# Designing an antibody Fv against a Pseudomonadaceae LigA-related protein

The target was a DNA ligase LigA-related protein from Pseudomonadaceae, possibly just one domain of it. The site covered helical stretches around Arg19 to Met27 and Lys86 to Arg97, the His62 to His64 loop and the N-terminal segment. Every structure and binding outcome here came from computational prediction, not measurement.

Target sequence: MTVPTMTINGHDIQGMPIRLLFVRYLMASFLYYQLDEASPWSDHEYDAACKRLYDEWGTFEHPHKVFADRDCLTAGSGYQIRYYPKITQSAALRWARGDT

Starting Fv: VH: EVQLVESGGGLVQPGGSLRLSCAASGFTYDYIDMHWVRQAPGKGLEWVAYISTYIDHISYADSVKGRFTISADTSKNTAYLQMNSLRAEDTAVYYCAREYDDLESLTYTWYWGQGTLVTVSS VL: DIQMTQSPSSLSASVGDRVTITCRASQSIRNNLAWYQQKPGKAPKLLIYSASTLQSGVPSRFSGSRSGTDFTLTISSLQPEDFATYYCQQDVYTELTFGQGTKVEIK

Backbone model:
């Protein structure tokens, strides 16, 4: 039986499971580059997430990985991402409001 | 074809407990992202709880916090709602629902089960 | 929290009438609004998502529009199968909020 934890710290860039970090990266990129709004991550946190995802890119699978690539991570930005799944967009907006 | 099926509803006295299940089939993702939404007789729709293994998140409506527990078993593609300390105002049809992006057809929708009735009565 | 204020709560109409139902969000939700139809004893059925995109298999007499935080569902020519209760839903994640519902009755 698999039960997600309630204790994931969305600011724990180094301790977060890599698949969840990837999802938060997509959420932050959507807020910042698609909506031109602040995300809950600082620029430092965003850059740290990009670095970790870049270093660990080959170690995980995710169905939404197809919307990004490793090159998006080298500039510390997601401005090259052209499509965000609706679930990612909705989660990002709720995160920006402080709900996740 | 995508399908959600609720089960576990029934008649229970105030203060009692029930466990609801929402079995999902036909989804192509290896994660669970599921809401429970209830509808009291003659009333509107009320969100109850949410679980996602996509973002590793659980949340509850204020009206059920501390009494209801949502959980999931990814290997069975099933979400659960454990309802304790039930009250008369919890009487409702309980639906499970999820949004879904179908990447092959590039379509988006919300899937709903047909619901399971919970009656809390003395 | 985002509140969805739906109106009217009920209306009576004849087959062939143009029907308009509105929802107002208490703050911007952009286009993140869905419309549902529900018949007694059945689960809600999605009609429109993203404010104006018609779900596959839904007749073209249904349409949705947005002006700021005001959203409208229109049925251009009401049919017998359209007598039902309609709900709007904001679908910004994890805290779904529904309008109070609009019951559309014959006569």
């Amino acid at each position: 039986m698999t039960v997600p934890t309630m204790t994931i710290n969305g600011h724990d860039i180094q301790g977060m499971p890599i698949r969840l970090l990837f999802v938060r990266y997509l959420m932050a990129s959507f807020l910042y580059y698609q909506l031109d709004e602040a995300s809950p991550w600082s620029d430092h946190e965003y850059d740290a997430a990009c670095k970790r995802l870049y270093d660990e890119w080959g170690t995980f699978e995710h169905p939404h990985k197809v919307f990004a690539d490793r090159d998006c991570l080298t500039a510390g930005s997601g401005y090259q991402i052209r499509y965000y799944p609706k679930i990612t967009q909705s989660a990002a907006l709720r995160w920006a409001r402080g709900d996740t | 074809e995508v399908q959600l099926v609720e089960s576990g509803g029934g008649l229970v006295q105030p203060g009692g407990s029930l466990r609801l299940s929402c079995a999902a089939s036909g989804f192509t993702y290896d994660y669970i992202d599921m809401h429970w939404v209830r509808q009291a007789p003659g009333k509107g729709l009320e969100w109850v709880a949410y679980i996602s293994t996509y973002i590793d998140h659980i949340s509850y409506a204020d009206s059920v916090k501390g009494r209801f527990t949502i959980s999931a078993d990814t290997s069975k593609n099933t979400a659960y709602l454990q309802m304790n300390s039930l009250r008369a105002e919890d009487t409702a049809v309980y639906y499970c629902a999820r949004e879904y992006d179908d990447l092959e057809s590039l379509t988006y929708t919300w899937y709903w089960g047909q619901g399971t009735l919970v009656t809390v009565s003395s | 929290d985002i509140q969805m204020t739906q109106s009217p709560s009920s209306l009576s109409a004849s087959v062939g009438d143009r029907v308009t139902i509105t929802c107002r969000a208490s703050q911007s939700i952009r286009n993140n609004l869905a419309w549902y139809q529900q018949k007694p004893g059945k689960a809600p059925k999605l009609l429109i998502y993203s404010a104006s995109t018609l779900q596959s298999g839904v007749p073209s007499r249904f349409s949705g529009s947005r002006s700021g935080t005001d959203f409208t569902l229109t049925i251009s020519s009401l049919q017998p199968e359209d007598f039902a209760t309609y709900y709007c839903q904001q679908d910004v994640y994890t805290e779904l909020t529904f309008g109070q519902g609009t019951k559309v009755e014959i006569k």

Numbering is sequential along each chain. Binder residues are marked VH or VL, and unmarked residues belong to the target. Each candidate was compared with the parent sequence, meaning the best design up to that point.

## Across the VH loops

The first candidate carried VH Tyr29Arg, in CDR-H1, where the tyrosine lay against Pro63. What this substitution did, basically, was boost predicted binding, and it became the parent sequence. The arginine had no stable contact, but VH Asp30 moved onto Pro63 and traded its Arg19 salt bridge for a backbone hydrogen bond. Any benefit was presumably indirect.

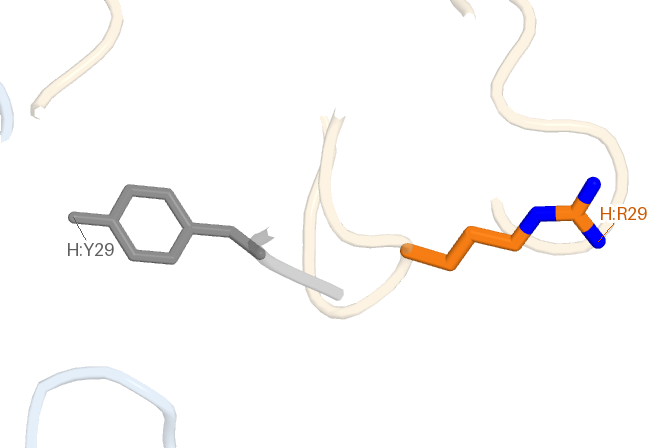
VH Tyr29Arg, old binder overlaid on the new pose, with the old side chain gray and the new one orange; target residues, blue in these close-ups, are too distant to appear. Only one of the repeated predictions is pictured each time, with dashes for its possible hydrogen bonds; some don't hold up in repeat predictions, and the text doesn't count them.

Next came VH Ile58Trp with VH Asp101Leu. The isoleucine touched Thr5, while the aspartate sat against Pro85 and Lys86 and hydrogen-bonded to the Lys86 backbone. The predicted interaction suffered badly, and no reliable complex emerged. Leucine cannot make that side-chain bond, though the bulky tryptophan could equally have been responsible.

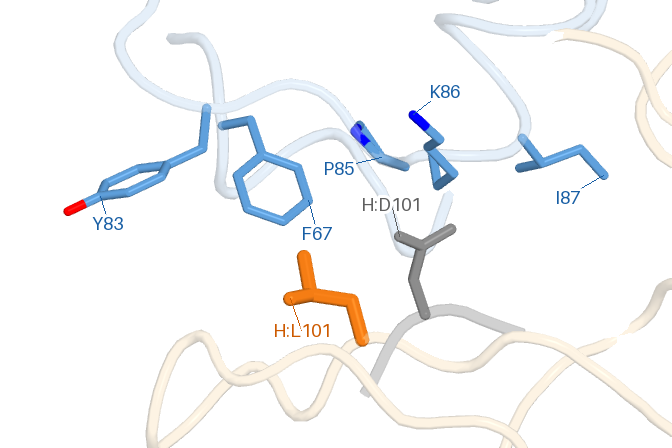
VH Asp101Leu with target Phe67, Tyr83, Pro85, Lys86 and Ile87.

VH Thr107Val replaced a CDR-H3 residue that only grazed Tyr83. This variant probably bound worse, going by the prediction. Valine made no lasting contact, and VH Ile58 came off Thr5. The hydroxyl may have supported the loop, but the contacts offered no clear explanation.

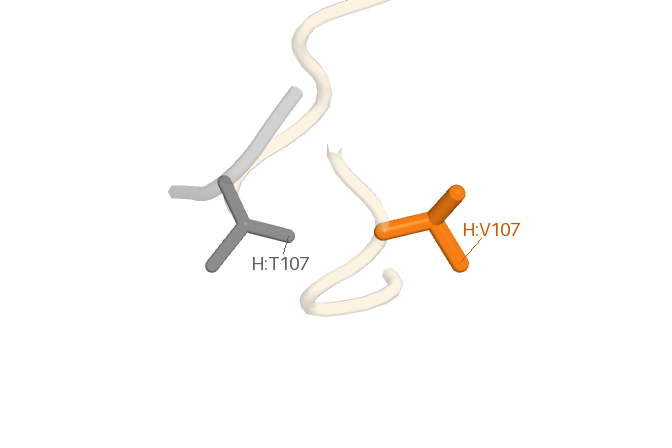
VH Thr107Val, old binder overlaid on the new pose, with no target residue near enough to draw.

## CDR-H2 and its surroundings

VH Tyr54Leu was paired with VH Asp56Trp. The tyrosine nestled among Val23, His62, His64, Ile87 and Thr88, hydrogen-bonding to His64 and Thr88, and the aspartate touched Met6 and Leu20. Predicted affinity turned out much lower, with no dependable binding mode. Losing the tyrosine's ring and hydroxyl was a plausible cause, as was crowding by tryptophan.

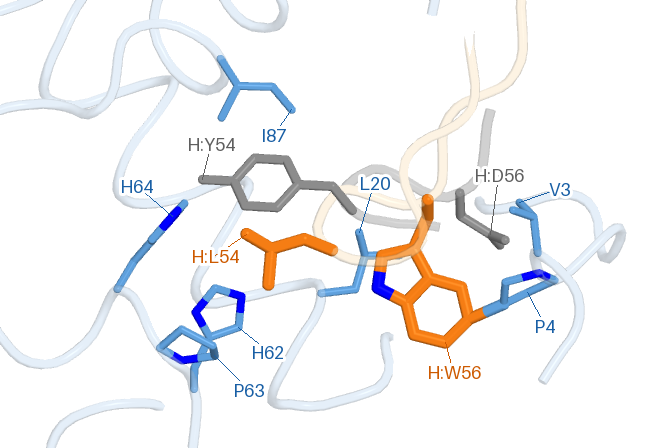
VH Tyr54Leu and VH Asp56Trp with target Val3, Pro4, Leu20, His62, Pro63, His64 and Ile87.

Another candidate combined VH Tyr54Phe, in that same pocket, with VH Leu106Phe. The leucine rested on Phe67 and Tyr83, its backbone hydrogen-bonded to the latter. Modelled binding deteriorated sharply, and the Fv could not be placed with confidence. The missing tyrosine hydroxyl may have mattered, but the second substitution prevented a clean test.

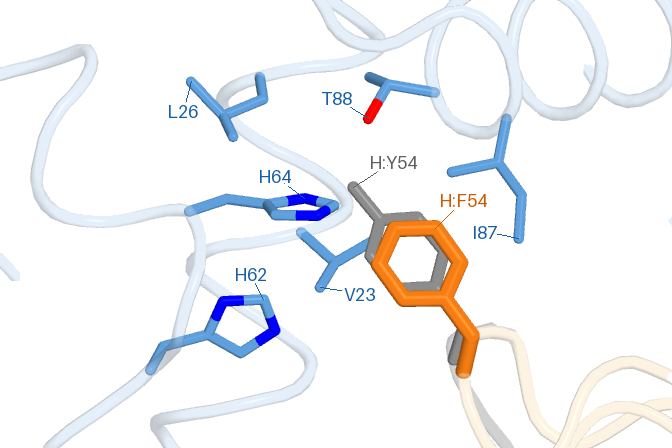
VH Tyr54Phe with target Val23, Leu26, His62, His64, Ile87 and Thr88.

VH Tyr50Asp changed a residue with no consistent target contact. Its effect was to reduce predicted binding. The aspartate found no partner either, while VH Asp30 left Pro63 and VH Ile58 left Thr5. The ring may have been propping up the neighbouring loops.

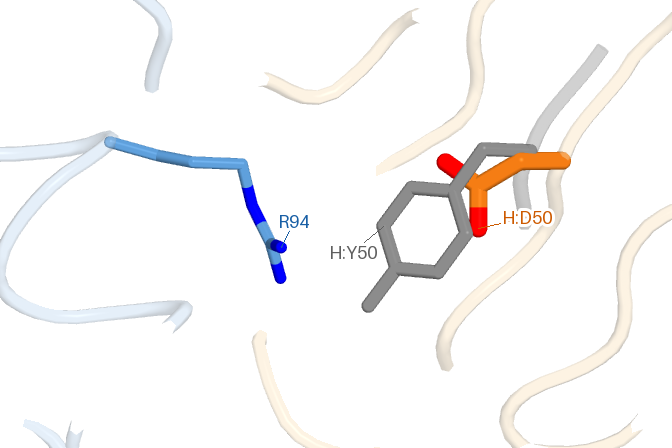
VH Tyr50Asp with target Arg94.

VH Ser52Met also altered a position without a regular partner on the target. The computed interaction suffered heavily, leaving no trustworthy pose. A long side chain perhaps had no room so close to Ile87 and Ala91.

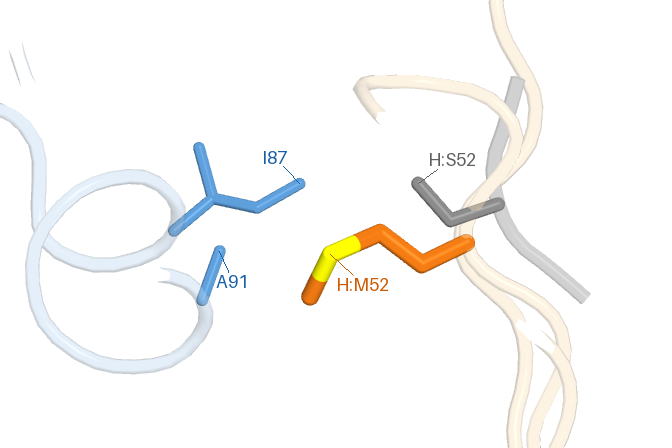
VH Ser52Met with target Ile87 and Ala91.

VH Ile55Leu swapped one isomer for another at a residue packed against Met27 and Ala91. The variant was predicted to bind far worse. Leucine kept Ala91 but lost Met27, and the VH Asp30 backbone bond to Arg19 disappeared. Hydrophobicity alone was apparently insufficient without a shape that reached both helices.

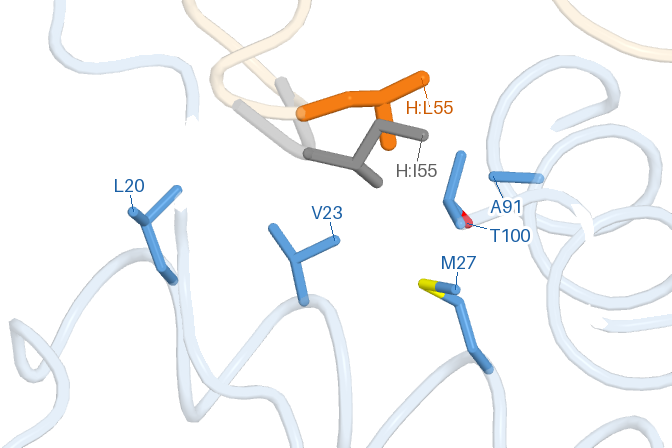
VH Ile55Leu with target Leu20, Val23, Met27, Ala91 and Thr100.

In adjacent CDR-H1, VH Asp33Arg reversed the charge of a residue lying against Ile87. Computed affinity came out far lower. Arginine kept Ile87 and hydrogen-bonded to Ser90, but it also approached Arg94, and VL Glu95 lost a salt bridge to Arg97. Repulsion from this basic helix likely outweighed the new bond.

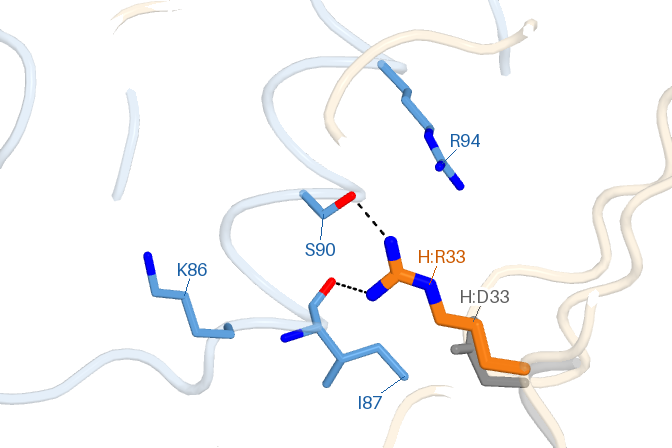
VH Asp33Arg with target Lys86, Ile87, Ser90 and Arg94.

VH Tyr54Asn, on its own, replaced the tyrosine bonded to His64 and Thr88. Predicted binding deteriorated severely, and no credible pose remained. Asparagine can form hydrogen bonds, but it was presumably too short to fill the pocket or reach those partners.

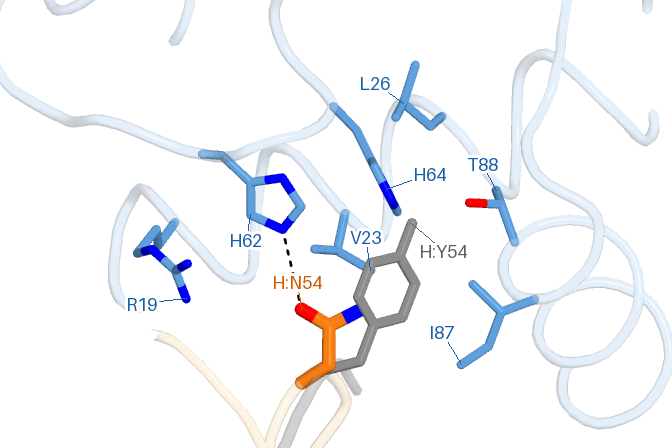
VH Tyr54Asn with target Arg19, Val23, Leu26, His62, His64, Ile87 and Thr88.

## CDR-L3 and the VH loops along the C-terminal helix

VH Tyr108Asp and VL Tyr93Pro were introduced together, replacing rings that leaned on Lys86 and Arg97, respectively. What the pair did was lower predicted binding. Aspartate still touched Lys86 but formed no salt bridge, proline merely brushed Arg94 and Asp99, and VL Glu95 lost its pairing with Arg97. Either ring may have been a useful surface for a long basic side chain.

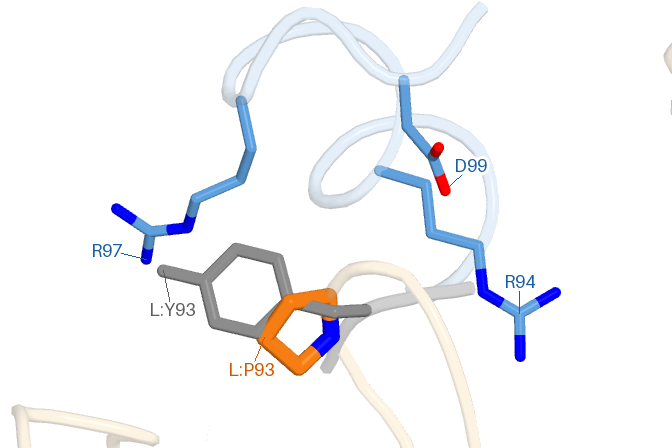
VL Tyr93Pro with target Arg94, Arg97 and Asp99.

VL Val92Ile slightly enlarged a CDR-L3 residue that contacted Leu93. The modelled interaction benefited, and this became the parent sequence. Isoleucine kept Leu93 and gained a backbone hydrogen bond to Ser90. Farther away, VH Arg29 settled on Pro63, VH Asp30 regained its Arg19 salt bridge and VH Tyr31 bonded to His64. The extra carbon may have seated the Fv more snugly on the helix.

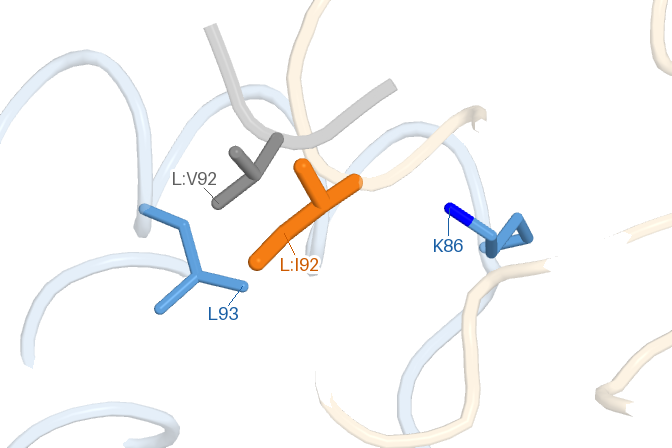
VL Val92Ile with target Lys86 and Leu93.

VH Tyr54Gln revisited the pocket between Val23, His64 and Thr88. By the prediction, this variant probably bound worse. The pose shifted, with glutamine lying against Leu20, Val23 and Met27 and making a backbone hydrogen bond to Arg24. Meanwhile, VH Arg29 and VH Tyr31 lost Pro63. As with asparagine, a polar amide seemed unable to stand in for the tyrosine.

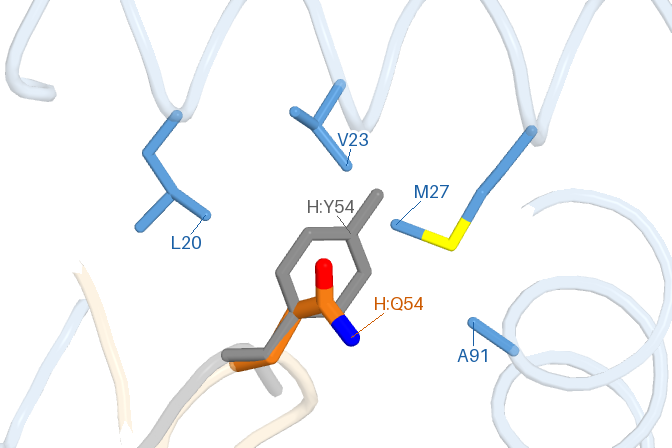
VH Tyr54Gln, old binder overlaid on the new pose, with target Leu20, Val23, Met27 and Ala91.

VH Tyr108Lys changed only the ring beside Lys86. Predicted affinity turned out lower. Lysine maintained that contact, but the CDR-H1 bonds to Arg19 and His64 were lost. Like charges may have contributed, although the candidate with aspartate here also fell short, so the ring itself might have been what counted.

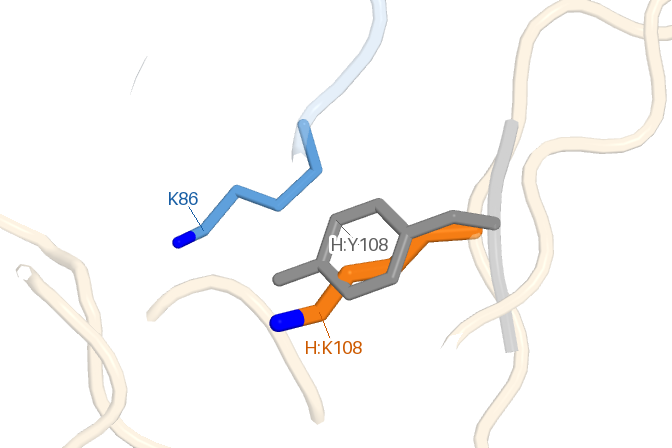
VH Tyr108Lys with target Lys86.

VH Ile55Phe was combined with VH His57Tyr. The isoleucine bridged Met27 and Ala91, and the histidine packed against and hydrogen-bonded to Arg94. Modelled binding improved, and both substitutions were carried forward. Phenylalanine kept Met27 and Ala91 and added Met6, while tyrosine lay across Thr5, Met6 and Arg94. VL Glu95 gained a salt bridge to Arg94, though VH Tyr31 left Pro63 and His64. The larger rings likely tied the N-terminal segment into the interface, but their separate contributions were unknown.

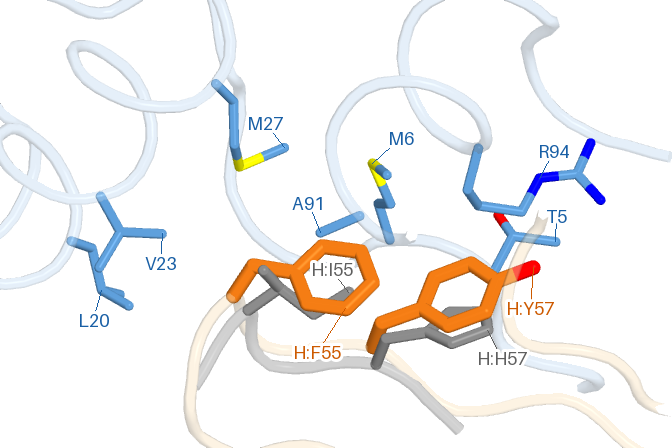
VH Ile55Phe and VH His57Tyr with target Thr5, Met6, Leu20, Val23, Met27, Ala91 and Arg94.

## The whole interface

The best design overall carried VH Tyr29Arg, VH Ile55Phe, VH His57Tyr and VL Val92Ile. It was predicted to bind far better than the starting Fv, with a confidently modelled interface.

Final Fv: VH: EVQLVESGGGLVQPGGSLRLSCAASGFTRDYIDMHWVRQAPGKGLEWVAYISTYFDYISYADSVKGRFTISADTSKNTAYLQMNSLRAEDTAVYYCAREYDDLESLTYTWYWGQGTLVTVSS VL: DIQMTQSPSSLSASVGDRVTITCRASQSIRNNLAWYQQKPGKAPKLLIYSASTLQSGVPSRFSGSRSGTDFTLTISSLQPEDFATYYCQQDIYTELTFGQGTKVEIK

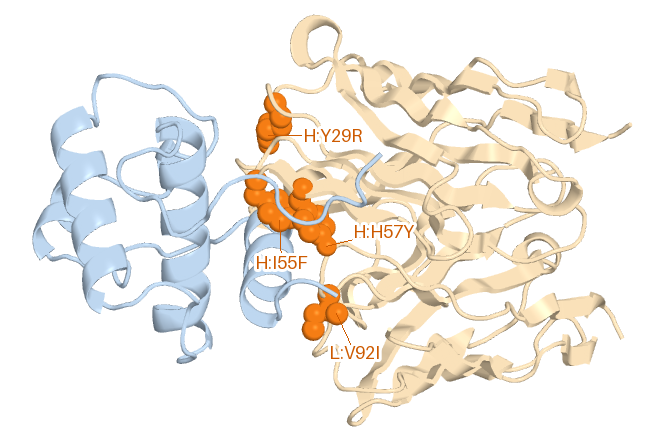
The final complex, with the target pale blue, the binder pale orange and side chains that differ from the start as orange spheres.

The predictions favored VH Tyr54 as the anchor, packing among Val23, His62 and Ile87 and hydrogen-bonding to His64 and Thr88. Beside it, they favored a hydrophobic VH residue 55 that reached both Met27 and Ala91, best as phenylalanine paired with VH Tyr57 over Met6. Isoleucine at VL 92 suited Leu93, and arginine was preferred to tyrosine at VH 29, for less obvious reasons.

The target's basic residues were met by acids and rings. Arg19 paired with VH Asp30, Arg94 with VL Glu95, and Lys86 with VL Asp91 and, through its backbone, VH Asp101. VH Tyr108 and VL Tyr93 covered Lys86 and Arg97.

The predictions argued against replacing VH Tyr54, placing positive charge at VH 33 or VH 108, and putting a long side chain at VH 52. They also disfavored seemingly harmless changes such as VH Ile55Leu, VH Thr107Val and VH Tyr50Asp, so neither a conservative swap nor a position with little target contact could be assumed safe.